Target, a serine/threonine protein kinase from Actinomycetota (possibly a single domain of it): MRHFLITFTTLLAIATAATACGDDPEDTVPEDTVPEDTVPEDTVPDGDQESLGAGPYPIADLTVTAFTDGSDAATRTVYRLACLGDTATLTGDRVMLSADRMCLTLNDDSARTRLIDGFPDGMACTMQYGGPELAVITGTLDGHAVDTTVDRTNGCGIAEWAGLLSHLLPPSST

Starting design, a 79-residue minibinder: MTRLERFLERYFTPEEIRRQIRYLKRRAEELGDFYLIDLAEDLEMAFEEYAKKGITLEDKKGLYIMIKYIKKLIRKKEQ

Co-folded model of the target and the binder:
Amino acid sequence: MRHFLITFTTLLAIATAATACGDDPEDTVPEDTVPEDTVPEDTVPDGDQESLGAGPYPIADLTVTAFTDGSDAATRTVYRLACLGDTATLTGDRVMLSADRMCLTLNDDSARTRLIDGFPDGMACTMQYGGPELAVITGTLDGHAVDTTVDRTNGCGIAEWAGLLSHLLPPSST
Amino acid sequence: MTRLERFLERYFTPEEIRRQIRYLKRRAEELGDFYLIDLAEDLEMAFEEYAKKGITLEDKKGLYIMIKYIKKLIRKKEQ
């Protein structure tokens, strides 16, 4: 009876499909909101005063290598973003980007998931071509390694360039 | 064939996939998240193209992975 009930529950992967429609209990495990070992022990930004608190930015050090044409090295732009407390610093090649907006966008849970965890293999994205743009984002975000490549060779990449990561990237041609 | 593949072939029907896409689109709109809206629309377009040619097991696997990814993002937004 117990083994059959367990098998019945497993066989009724409808519960798995139902969890696919609702909460998935396995997703309650990642405590990625507080990586204790990868940040300064007290998470205190270096602000002169504790008066304004930690500030709005995550701790980030990202290098972006962007190409308006990924097959043409002459189209390359390289810039570095540093985010700490309420300070956002953009150095390197000149880009028409806001360092403060870049740092704020790194608080977005979807952007963080993309940059830290990446895409799962085999995701279904439309067979669309958005252009030859390519970007590589490397470095760290709240102690997590970042090594993310974005292009516009399918619907997922198009959505990332146009929306999710648009504050980190030069504007696309389309 | 794996347990997931047997499940998808038997239970992950076009009607069930369409129901899950509608759910994800509704949740993305309720959250007001333009990126999640765009992803759910891309998922729908991919499904529609697959359905036109006859949906394969490999198509179902890709759709399932995408659905799970969007659900993960939704859960993070709700925390």

The site comprised two helical stretches of the target, around T113 and A159, and a loop region including F119 to Q128. The binder met these with helices 3 and 4. All structures were computed, and the outcomes rest on their modelled interfaces rather than on measurements.

## Variant 1: K76R

K76R was predicted to make the binder bind the target better. On helix 4, lysine had rested against target D109, whereas arginine hydrogen-bonded to T113 and formed a salt bridge with D117. Its broad guanidinium group probably helped by engaging both partners at once. The replacement was kept.

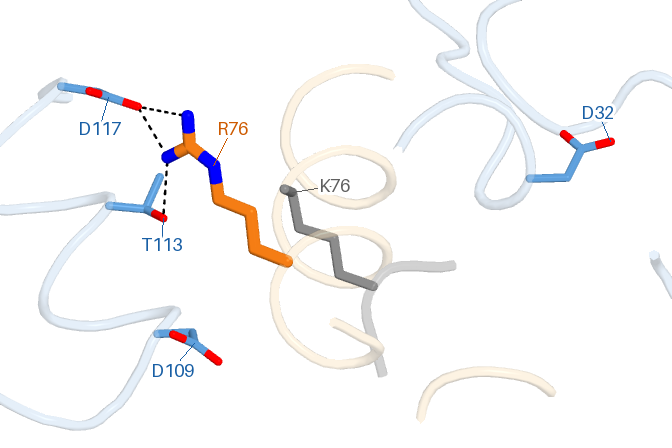
K76R near target D109, T113 and D117, with the old side chain gray, the new one orange and target residues blue. The close-ups each come from a single predicted structure, whose polar contacts are dashed; only those that persist from model to model count as bonds in the text.

## Variant 2: L73F

The L73F change greatly hurt predicted binding and was dropped. Phenylalanine on helix 4 retained leucine's contacts with target S110 and T113 and added R114. However, the binder shifted, separating its Y35 from S110 and its Y69 from T113, which suggests that the ring was too bulky here.

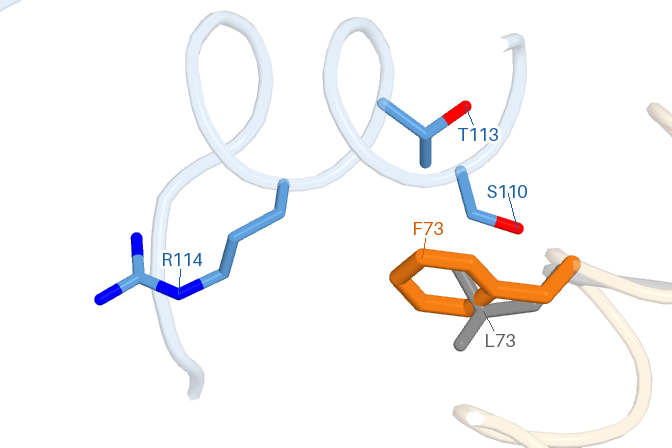
L73F near target S110, T113 and R114, with the old binder laid onto the new pose.

## Variant 3: Y35M

When Y35M was introduced, the modelled complex was far weaker, so tyrosine stayed. From helix 3, it had packed against target S110, A159 and L164, spanning both helical stretches. Flexible methionine may be a poor substitute for that flat ring, but the variant could not be placed reliably enough to assign contacts.

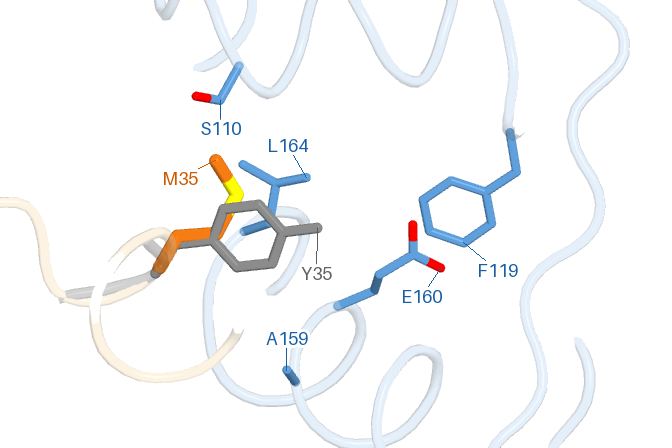
Y35M laid onto the earlier pose, near target S110, A159, E160 and L164.

## Variant 4: R19S

Relative to the running best, R19S scarcely altered the predicted association and was not kept. Arginine on helix 2 had no consistent target partner. Serine touched target P25, outside the main site, with no apparent benefit.

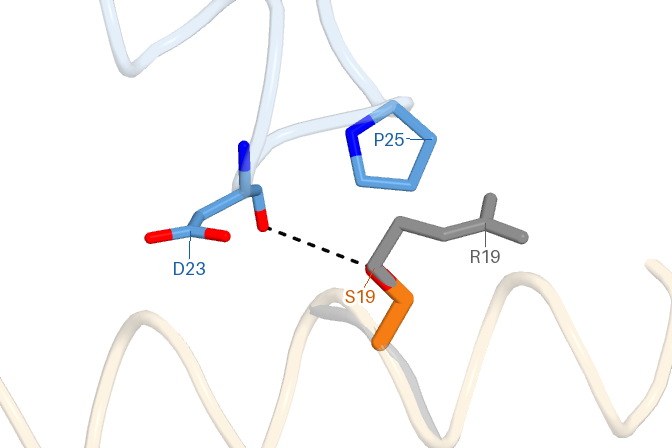
R19S near target D23 and P25, with the old binder superposed on the new pose.

## Variant 5: D38M

D38M made the design a better binder in the prediction and was carried forward. Aspartate on helix 3 had only grazed target A159, while methionine packed against I158, A159 and A162, a nonpolar patch that probably suited it better than a carboxylate. Binder F34, L39 and A46 also gained contacts with target G163, C156 and A124, respectively, although binder M45 left T126.

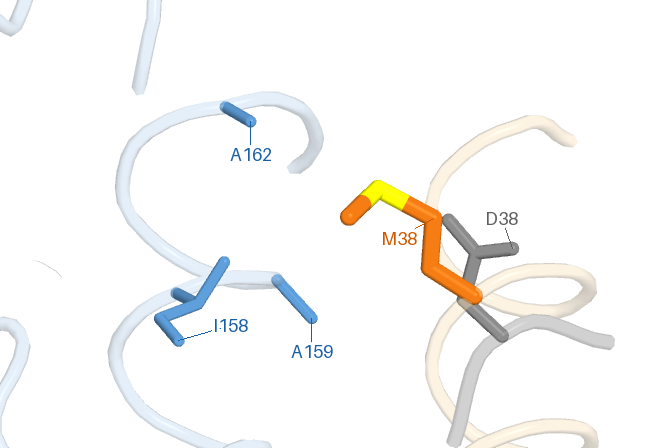
D38M beside target I158, A159 and A162.

## Variant 6: L63F

The L63F change was about neutral for predicted binding and was set aside. Both side chains reached target A124 from helix 4. Binder A46, Y50 and M66 lost contact with A124, perhaps offsetting new packing of binder F7, F12 and A46 against target T33, V34 and T126, respectively.

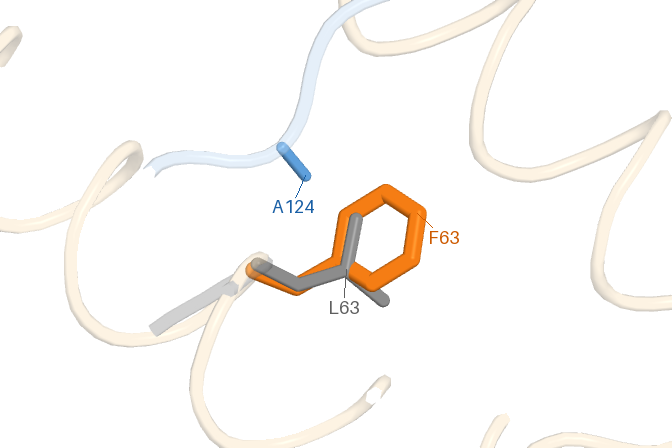
L63F beside target A124, overlaid in the new pose.

## Variant 7: D42H

With D42H, the computed complex was much weaker, and aspartate was retained. From helix 3, it had hydrogen-bonded to target Q128 and to both the side chain and backbone of T126. Histidine kept the T126 side-chain bond and gained one to the G155 backbone, but lost the others. Binder M38 and L39 also parted from target A162 and C156. The compact carboxylate apparently fitted this polar spot better than a ring.

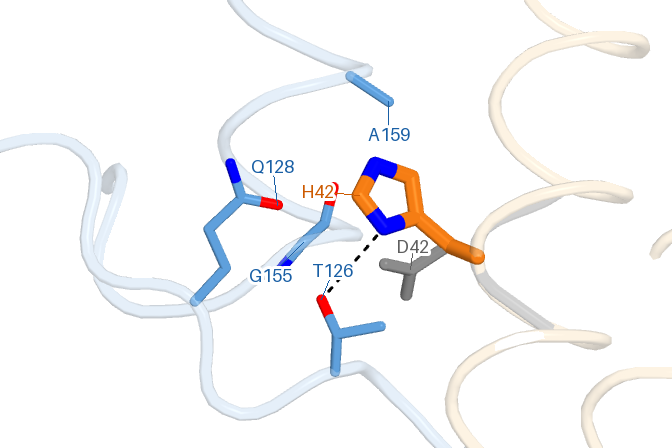
D42H near target T126, Q128 and G155, overlaid in the new pose.

## Variant 8: Y35R

Relative to the running best, Y35R sharply weakened the predicted association and was discarded. Tyrosine had lain against target S110, A159, E160, G163 and L164, whereas the variant's placement was uncertain. Despite the nearby acidic E160, a positive charge seemingly could not replace aromatic packing.

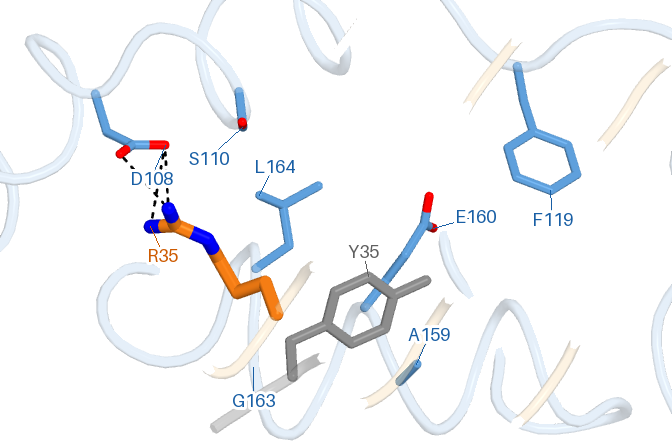
Y35R among target S110, A159, E160, G163 and L164.

## Variant 9: L4Y

With L4Y, the design was predicted to bind about as well as before, and leucine stayed. Neither residue at this helix 1 position touched the target consistently, and renewed contact between binder M45 and target T126 brought no evident gain.

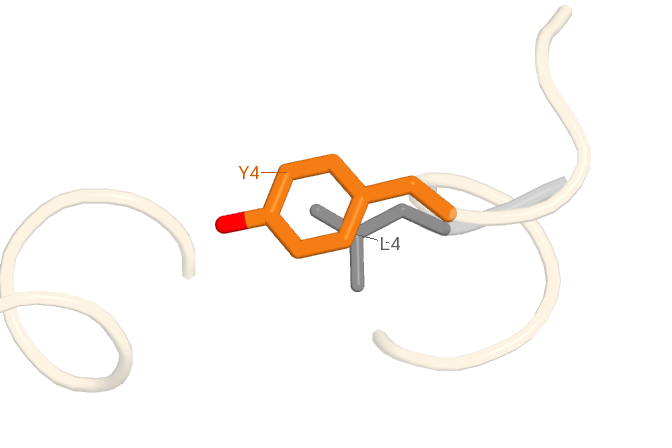
L4Y overlaid in the new pose, with no target residue close enough to draw.

## Variant 10: L4M

The L4M change was essentially neutral for modelled binding and was not adopted. Like leucine, methionine found no steady target partner, consistent with a position outside the interface.

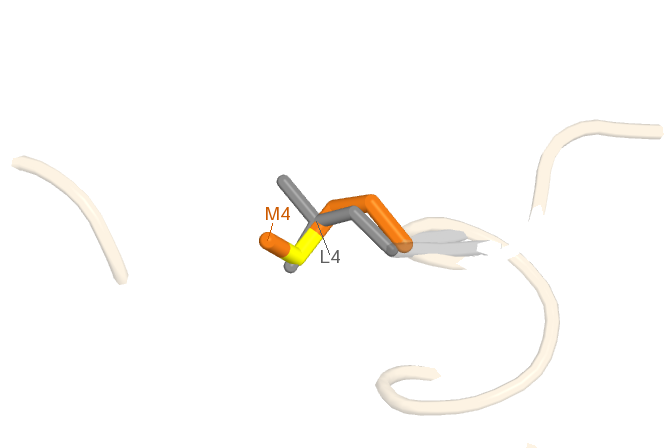
L4M overlaid in the new pose, with no target residue in drawing range.

## Variant 11: F7Y

When F7Y was introduced, the predicted complex was about as tight as before, so it was not kept. Phenylalanine on helix 1 had lacked a stable target contact. Tyrosine met target V34 and P35, in an acidic, proline-rich repeat that may be too flexible to offer much grip.

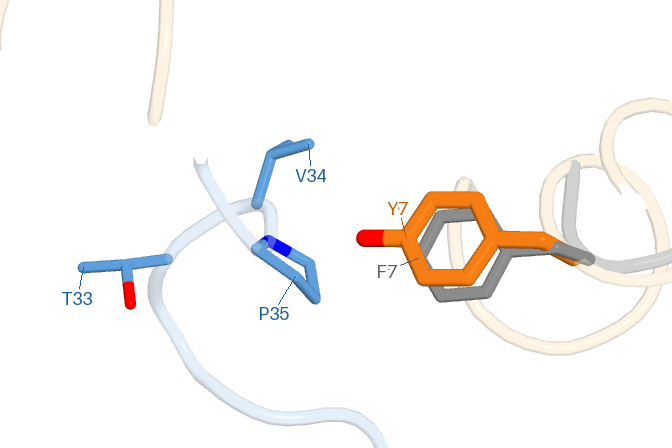
F7Y near target T33, V34 and P35, overlaid in the new pose.

## Variant 12: M66G

Relative to the running best, M66G strengthened the predicted association and was carried forward. Methionine on helix 4 had packed against target M123 and A124, while glycine only brushed M123. Binder L39, L43 and M45 gained contacts with target M123, A124 and T126, respectively, as binder A46 lost its packing on A124. Glycine usually costs helix stability, but removing the side chain may have let the target loop settle against helix 3.

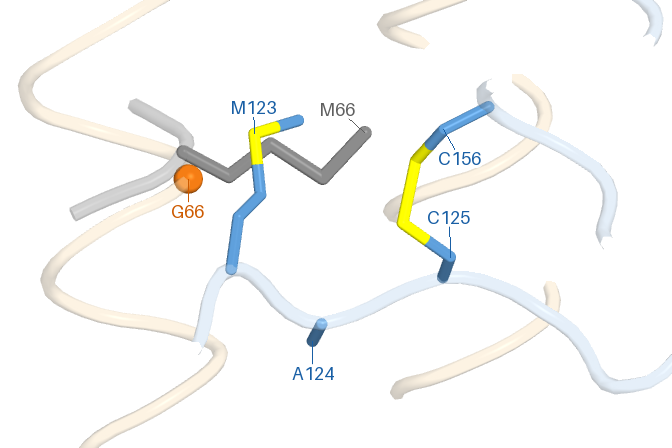
M66G near target M123, A124, C125 and C156.

## Variant 13: A46Q

A46Q left the design binding much the same in the model and was not retained. Alanine on helix 3 had barely reached target A124, C125 and T126. Glutamine packed against them and hydrogen-bonded to the T126 backbone, but the cost of ordering and desolvating it may have cancelled the gain.

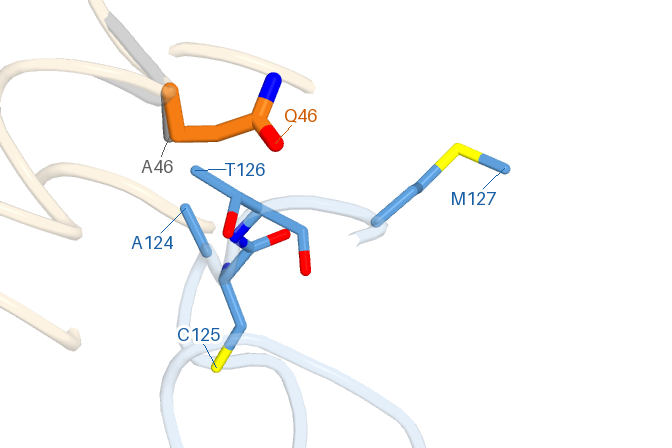
A46Q near target A124, C125 and T126, overlaid in the new pose.

## Variant 14: L43Q

The L43Q change was roughly neutral for computed binding, and leucine remained. This helix 3 position exchanged packing against target A124 for a hydrogen bond to its backbone, apparently an even trade.

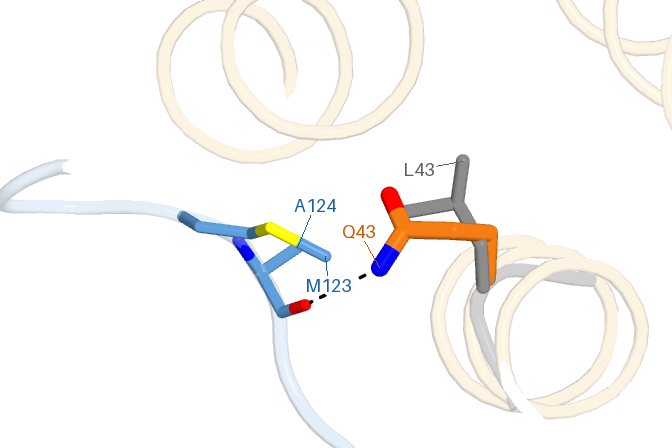
L43Q beside target M123 and A124, overlaid in the new pose.

## Variant 15: Y35F

With Y35F, the predicted strength of the complex was little different, and tyrosine was kept. Phenylalanine preserved the packing against target S110, A159, E160, G163 and L164, while binder R75 gained a salt bridge with target E41. Given the methionine and arginine results, the ring appeared to matter more than the hydroxyl.

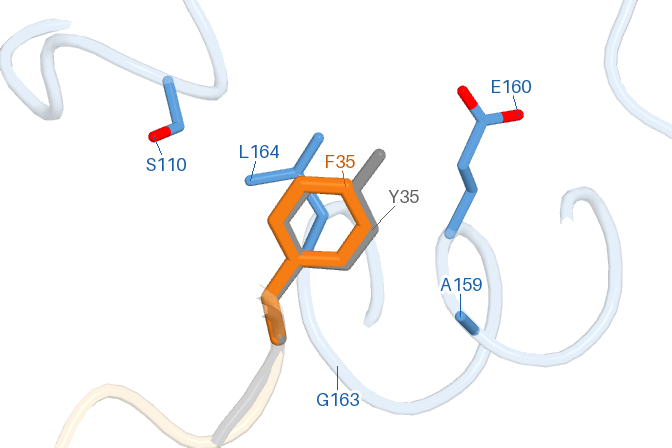
Y35F among target S110, A159, E160, G163 and L164, overlaid in the new pose.

## Variant 16: L39I

Relative to the running best, L39I did not appreciably alter the modelled association and was left out. Both isomers contacted target M123 and C156 from helix 3. The different branching seemed tolerated, although binder Y35 lost contact with target S110.

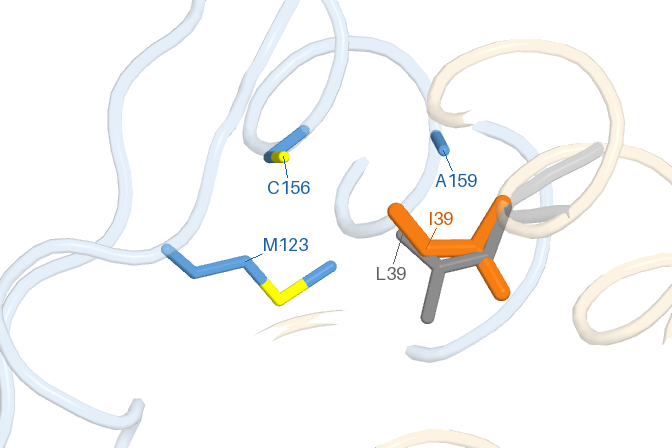
L39I near target M123, C156 and A159, overlaid in the new pose.

## The final design and the target's preferences

The overall best was D38M/M66G/K76R, which had a confidently modelled interface and was predicted to bind far better than the start.

Final sequence: MTRLERFLERYFTPEEIRRQIRYLKRRAEELGDFYLIMLAEDLEMAFEEYAKKGITLEDKKGLYIGIKYIKKLIRRKEQ

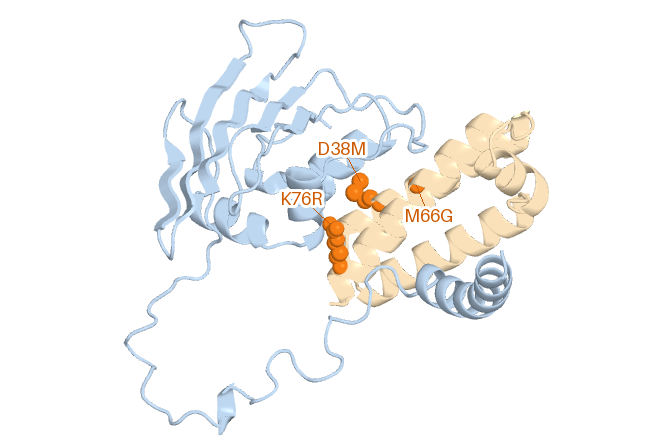
The final complex, with the target pale blue, the binder pale orange and the side chains that differ from the start as orange spheres.

On binder helix 3, the predictions favored an aromatic ring at position 35 between the target's helical stretches, nonpolar methionine at 38 against target A159 and A162, and aspartate at 42 bonding to target T126 and Q128. Either leucine or isoleucine served at 39. On helix 4, they favored glycine over methionine at 66, leucine at 73, and arginine at 76 facing target T113 and D117. Binder G62, I65 and Y69 also held the target loop, and K72 and K77 paired with target D117 and D108, but these positions were never varied.

The predictions argued against methionine or arginine at binder position 35, histidine at 42 and phenylalanine at 73. Little was gained from the replacements in helices 1 and 2, a larger residue at 63, or new hydrogen bonds from 43 and 46.